# Fitting a minibinder to an Amphi-Trp domain

How do you grip a surface that mixes oily rings, polar backbone and charged side chains? Rings favor burial, while polar groups need new partners for any water they give up. That is the problem posed by this site on an Amphi-Trp domain-containing protein from Burkholderiales.

The target sequence: MSGEEDFFAPPAFKPEQALLTLKRHLRDLRALQNRGDSFLLQGQVVLEFSLADGCLQARLAKRPAQRPEWDLKLCKNSADVRSLQDEIKRRLARWTDESQ

The starting binder, 85 residues long: SSLEEEVEKELKERAPDPEIGNEELIKKLKKVAKGVKSKEFLKALKEYYDNWRQTMEIRGDTKSEEFLKELKEFKEVIKIIKANQ

The predicted pose of the binder on its target:
């Protein structure tokens, strides 16, 4: 067993740390208010996160509303989280452009 | 408590932050690296390194000059510490 190869092997996905990383990034987006594991756009919850079964789970509003329809996303690895992050940015761009 | 103990505590408690970087942590690691014999220290370093790699992968910053420099520096320190084992 090579300790050097084992040490640098891709690590197991750590969803708790992934959520912290994602929340930090999202808090820098001026359009969003953070409330626990939820984020609001102009007072309406548009993003909700949870941890289950070794995964980061997210539900994203299809569009901002008091009782929105939700898309469910499951992140099993860092690539999934980055794709989720990109989708959130795309939705925010769309939602803020529509409100202008 | 020695610098090694301070650094081990920092490794266990610090969440990687892409905005802050690891320059000061790496300087401290380089200062202690040749003397570190503790398996607990190496474990803490691995956990921090893995968390940092995951953080950078999530951000998509794994090709920048800054990332590659820190990656090289972490690997150099890690090799020294592993050689002490």
């Amino acid at each position: 067993m090579s300790g050097e190869e084992d040490f640098f092997a891709p690590p197991a996905f750590k969803p708790e740390q992934a959520l912290l990383t994602l929340k930090r990034h999202l808090r820098d987006l001026r359009a969003l208010q953070n409330r626990g594991d939820s984020f609001l756009l102009q007072g309406q919850v548009v993003l909700e996160f949870s941890l289950a079964d070794g995964c980061l789970q997210a539900r994203l509003a299809k569009r901002p509303a008091q009782r929105p329809e939700w898309d469910l996303k499951l992140c099993k690895n860092s690539a999934d989280v980055r794709s989720l992050q990109d989708e959130i940015k795309r939705r925010l761009a769309r939602w803020t452009d529509e409100s202008q | 408590s020695s610098l090694e103990e301070e650094v081990e505590k920092e490794l266990k408690e610090r969440a990687p932050d892409p905005e802050i970087g690891n320059e000061e942590l790496i300087k401290k690691l380089k200062k202690v690296a040749k003397g570190v014999k503790s398996k607990e220290f190496l474990k803490a370093l691995k956990e921090y390194y893995d968390n940092w790699r995951q953080t950078m992968e999530i951000r998509g910053d794994t090709k920048s000059e800054e990332f590659l420099k820190e990656l090289k520096e972490f690997k150099e320190v890690i090799k020294i510490i592993k050689a002490n084992q």

Each variant makes one swap in the running best. All structures and binding changes here come from computer predictions of the interface, not from measurements.

## p.Gln54Glu

How does p.Gln54Glu change affinity for the target? The prediction is that it falls.

Gln54, on binder helix 3, lies against target Phe13 and Lys14 and hydrogen-bonds to the latter's backbone. With glutamate, no reliable bound structure emerges. Glutamate has a similar shape but its side chain cannot donate a hydrogen bond, which may be the trouble.

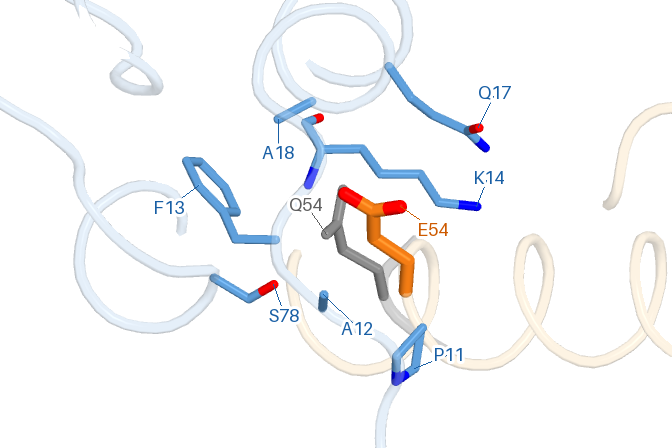
The p.Gln54Glu swap near target Phe13 and Lys14, with the old side chain gray, the new one orange and target residues blue. The close-ups each come from a single predicted structure, whose polar contacts are dashed; some don't hold up in repeat predictions, and the text doesn't count them.

## p.Lys82Arg

Does the p.Lys82Arg variant bind more tightly or more loosely than the running best? Neither; it is predicted to bind about as well.

On binder helix 4, Lys82 touches target Glu4 and Phe7 and hydrogen-bonds to the backbone of target Gly3. Arginine keeps only the Phe7 contact, suggesting the others are dispensable. The starting design remains the running best.

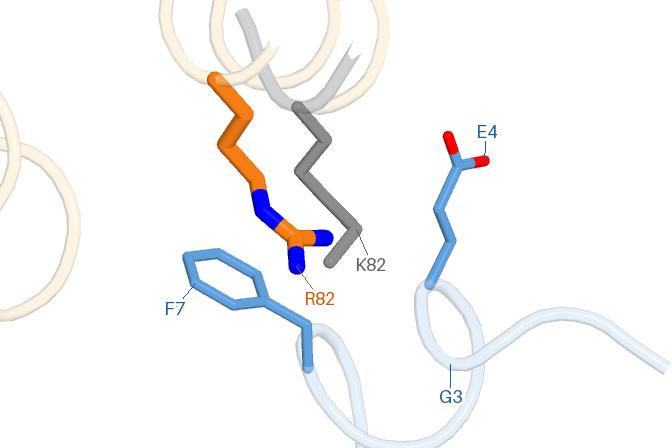
The p.Lys82Arg swap beside target Gly3, Glu4 and Phe7.

## p.Tyr49Phe

Does p.Tyr49Phe leave binding better or worse? Better, in the prediction, and the swap is carried forward.

Tyr49, on binder helix 3, meets target Phe7 and Phe8. Phenylalanine, lacking the hydroxyl, touches only Phe8, but binder Arg53 gains hydrogen bonds to the backbone of target Phe7, Phe8 and Ala9. Removing the hydroxyl may let that arginine settle into place.

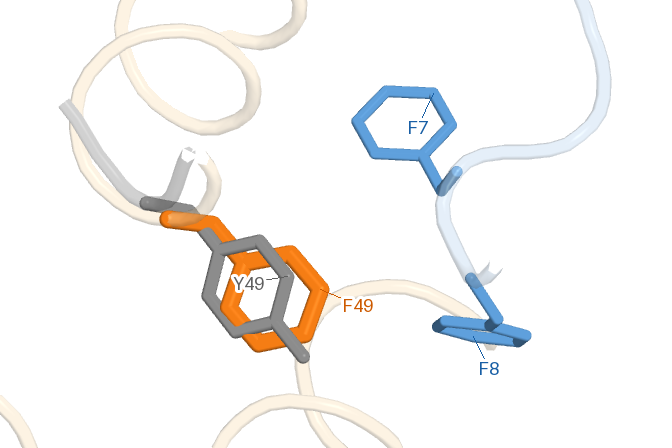
The p.Tyr49Phe swap with target Phe7 and Phe8.

## p.Ile58Ser

What does p.Ile58Ser do to affinity? It lowers predicted affinity sharply.

Ile58, on binder helix 3, nestles among target Ala18, Thr21, Ser78 and Val81, while its backbone hydrogen-bonds to target Gln85. The serine variant cannot be placed with confidence. A small polar side chain probably leaves this largely nonpolar patch unfilled.

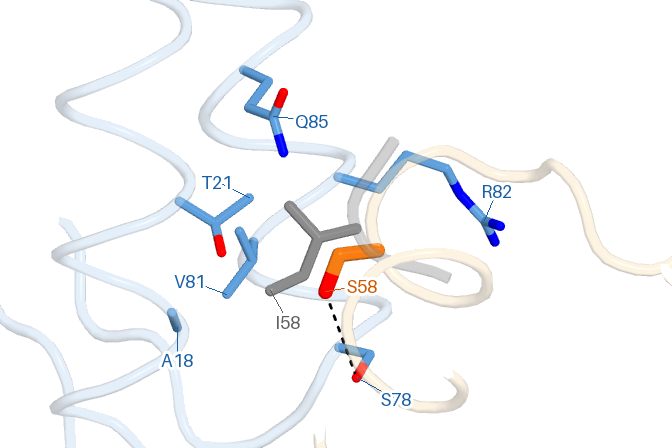
The p.Ile58Ser swap among target Ala18, Thr21, Ser78 and Val81.

## p.Arg53Tyr

Is the grip tighter or looser with p.Arg53Tyr? Looser, as modelled.

From binder helix 3, Arg53 bonds to the target backbone from Phe7 to Ala9 and rests on target Pro11. Tyrosine finds no lasting contact. Binder Glu57 gains a hydrogen bond to target Ser78, while binder Lys79 loses target Phe8. A phenol apparently cannot replace arginine's fan of hydrogen-bond donors.

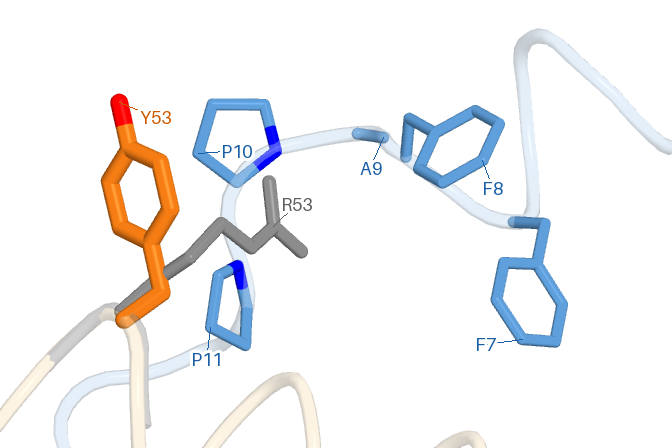
The p.Arg53Tyr swap along target Phe7 through Pro11.

## p.Phe49Ile

Is binding better or worse after p.Phe49Ile? It is predicted to be worse.

Isoleucine touches target Phe7 and Phe8, where binder Phe49 touches only Phe8. Binder Arg53 and Leu71 also gain Phe8, while binder Lys79 loses it. However, Arg53 gives up target Pro11 and its bond to the Phe7 backbone. Phenylalanine may support that arginine better than isoleucine or tyrosine does.

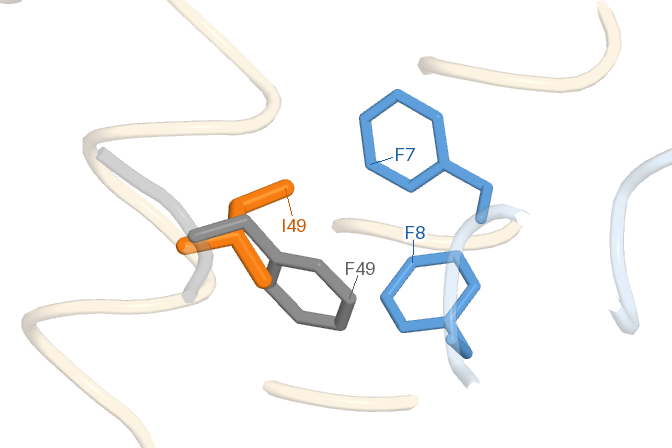
The p.Phe49Ile swap next to target Phe7 and Phe8.

## p.Gln54Asp

How does p.Gln54Asp affect affinity? Computed affinity drops steeply.

Binder Gln54's contacts with target Phe13 and Lys14 again give way to an uncertain placement. Like glutamate, aspartate has no side-chain donor for the target backbone. It is also shorter, which could explain the larger penalty.

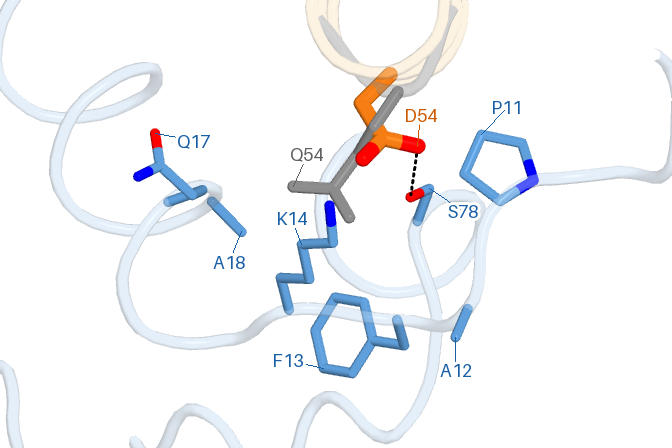
The p.Gln54Asp swap near target Phe13 and Lys14.

## p.Lys46Ile

Does p.Lys46Ile tighten or loosen the binder's hold? The modelled hold loosens.

At this spot on binder helix 3, both lysine and isoleucine touch target Phe7, but the swap costs binder Leu42 its contact with that ring. Farther along, binder Met56 gains a backbone hydrogen bond to target Arg82, and binder Arg59 reaches target Thr21 and His25. These additions apparently do not compensate.

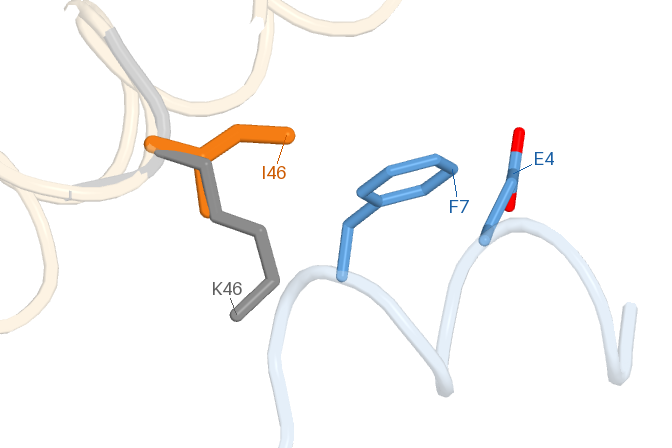
The p.Lys46Ile swap with target Glu4 and Phe7.

## p.Asp50Glu

Does the binder fare better or worse with p.Asp50Glu? Its predicted binding is worse.

Asp50, on binder helix 3, sits against target Pro11. Glutamate keeps that contact and adds a salt bridge to target Lys14. That looks attractive on paper, so the contacts do not explain the decline.

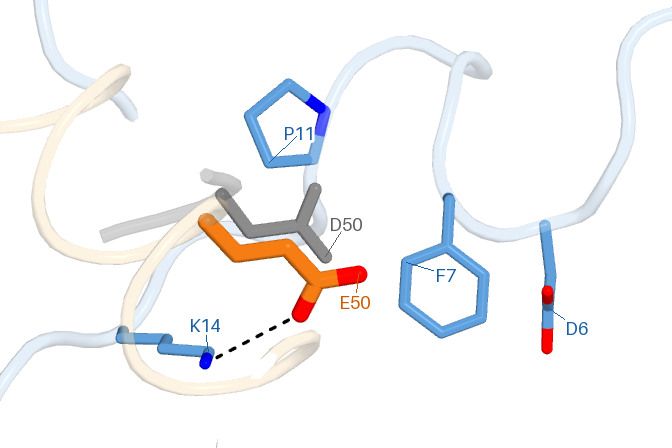
The p.Asp50Glu swap beside target Pro11 and Lys14.

## p.Ile78Phe

What happens to affinity with p.Ile78Phe? It is expected to fall.

Ile78, on binder helix 4, contacts target Phe7 and Phe8, as does its replacement. Yet binder Arg53 loses target Pro11, and binder Lys82 loses target Phe7. The larger ring may nudge its neighbors out of position.

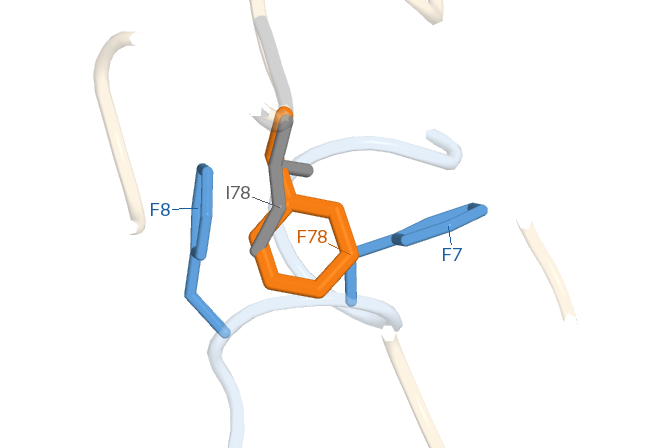
The p.Ile78Phe swap alongside target Phe7 and Phe8.

## p.Lys46Phe

Does the p.Lys46Phe variant hold on more tightly or more loosely? Far more loosely, by prediction.

Phenylalanine keeps lysine's contact with target Phe7, and binder Leu42 again loses that ring. Flexible, charged lysine seems to suit this position better than either hydrophobic replacement, though the contacts do not account for so large a drop.

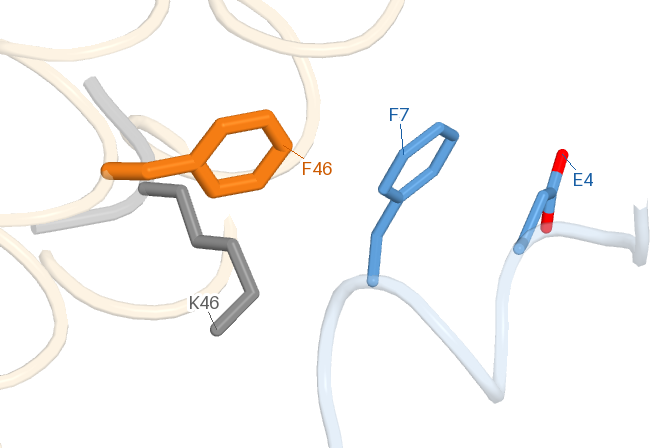
The p.Lys46Phe swap near target Glu4 and Phe7.

## p.Asp50Ser

How does the p.Asp50Ser variant compare with the running best? Its computed binding is much worse.

Binder Asp50 rests on target Pro11, whereas the serine variant yields no trustworthy arrangement. Since glutamate also falls short, this position may need both negative charge and short reach.

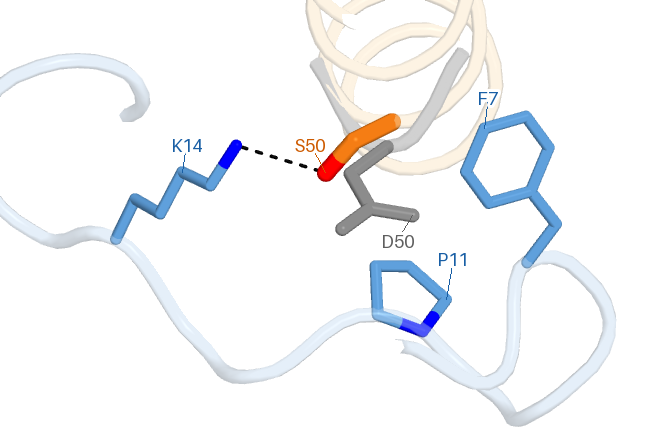
The p.Asp50Ser swap with target Phe7, Pro11 and Lys14.

## p.Glu57Trp

How does affinity respond to p.Glu57Trp? It is predicted to fall a long way.

Glu57, on binder helix 3, lies against target Ser78. With tryptophan, it is unclear how the binder would sit. The bulky, rigid indole may simply not fit against this target helix.

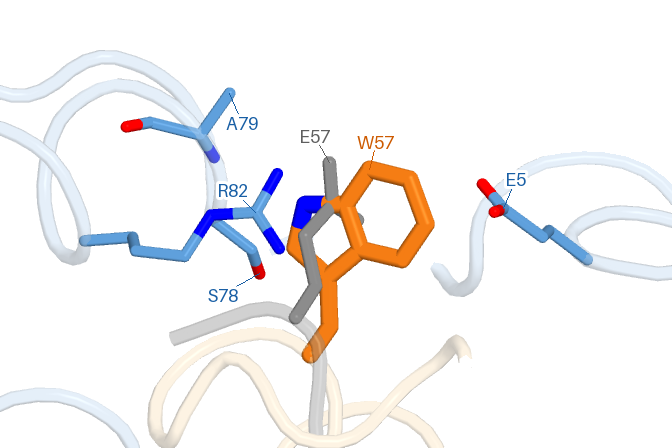
The p.Glu57Trp swap beside target Ser78, Ala79 and Arg82.

## p.Lys82Leu

Is binding tighter or looser with p.Lys82Leu? Tighter, according to the prediction, making this variant the running best.

Binder Lys82 by now touches only target Phe7. Leucine covers target Glu4 as well, while binder Leu45 gains Phe7 and binder Lys79 gains Glu4. Since arginine makes little difference here, a compact nonpolar side chain plausibly encloses the ring better than a long charged one.

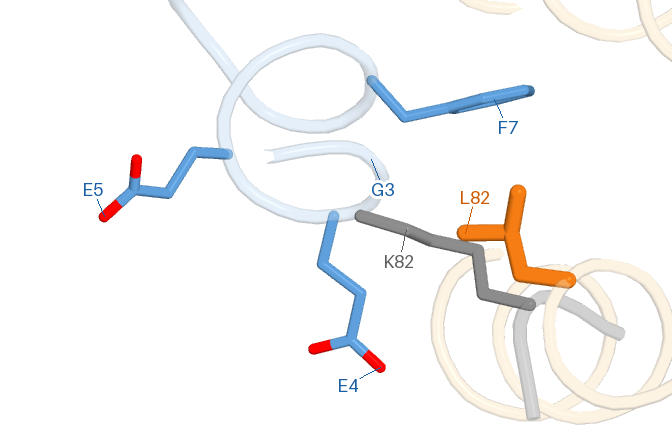
The p.Lys82Leu swap next to target Glu4 and Phe7.

## p.Asp17Lys

Does p.Asp17Lys leave the binder better or worse off? Predicted binding is better, and the swap is kept.

Asp17, in a binder loop, forms a salt bridge with target Arg24. Lysine still touches Arg24 but forfeits the bridge. Meanwhile, the backbone of binder Pro16 gains a hydrogen bond to target Gln17, binder Glu57 gains one to target Ser78, and binder Leu42 loses target Phe7. Local charge would suggest the opposite outcome, so the benefit may come from a shift in how the binder sits.

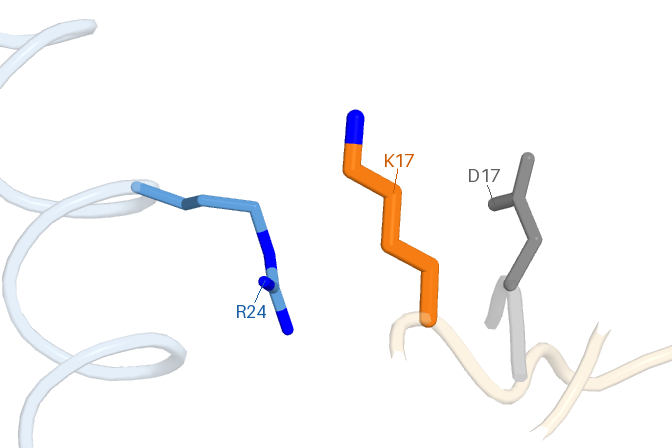
The p.Asp17Lys swap near target Arg24, with the old binder overlaid on the new pose.

## p.Gln54Arg

How does p.Gln54Arg change affinity? Predicted affinity stays about level, so the running best keeps glutamine.

Binder Gln54 touches target Lys14 and bonds to its backbone. Arginine bonds to the backbone of target Ala12 instead and touches target Pro11, Lys14 and Gln17, bringing like charges together at Lys14. Binder Thr55 gains a hydrogen bond to target Gln17, but binder Pro16, Asn51 and Glu57 each lose a hydrogen bond to the target. Gains and losses appear to cancel.

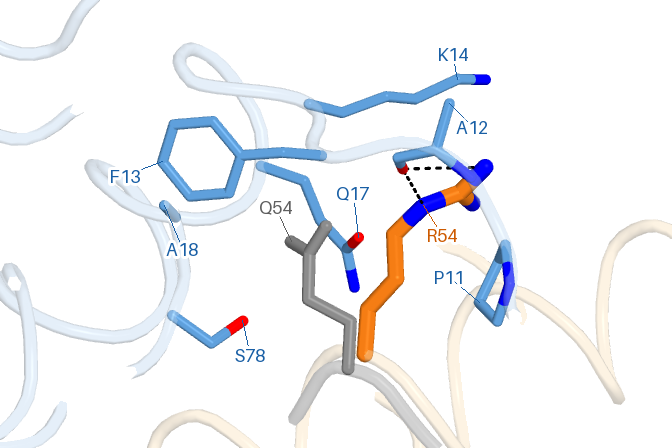
The p.Gln54Arg swap among target Pro11, Ala12, Lys14 and Gln17.

## What this target wants

The best design overall combines p.Tyr49Phe, p.Lys82Leu and p.Asp17Lys. It is predicted to bind far better than the start, with a confidently modelled interface.

Its sequence: SSLEEEVEKELKERAPKPEIGNEELIKKLKKVAKGVKSKEFLKALKEYFDNWRQTMEIRGDTKSEEFLKELKEFKEVIKIILANQ

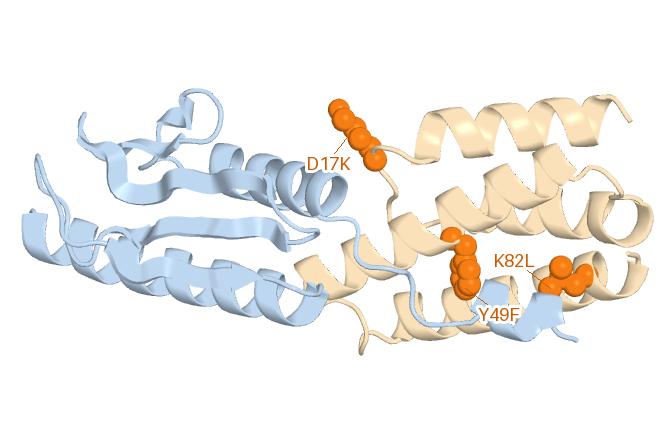
The whole final complex, with the target pale blue, the binder pale orange and side chains that differ from the start as orange spheres.

The predictions favor a fitted, mostly nonpolar cradle for target Phe7 and Phe8, built from binder Leu45, Phe49, Ile78 and Leu82 and flanked by Lys46, Lys75 and Lys79. Against the target's helices, they favor a hydrophobic anchor like binder Ile58.

Between these patches, the target backbone appears to want hydrogen-bond donors: arginine at binder position 53, and glutamine or arginine at 54. Short, acidic Asp50 and the loop residue Lys17 are the binder's preferred options among those tried.

On the binder, the predictions argue against acids at 54, serine at 50 or 58, isoleucine at 46 or 49, and aromatic rings at 46, 53, 57 or 78. They also caution against chasing salt bridges, since modelled binding worsens with one added at binder position 50 and improves with one removed at 17.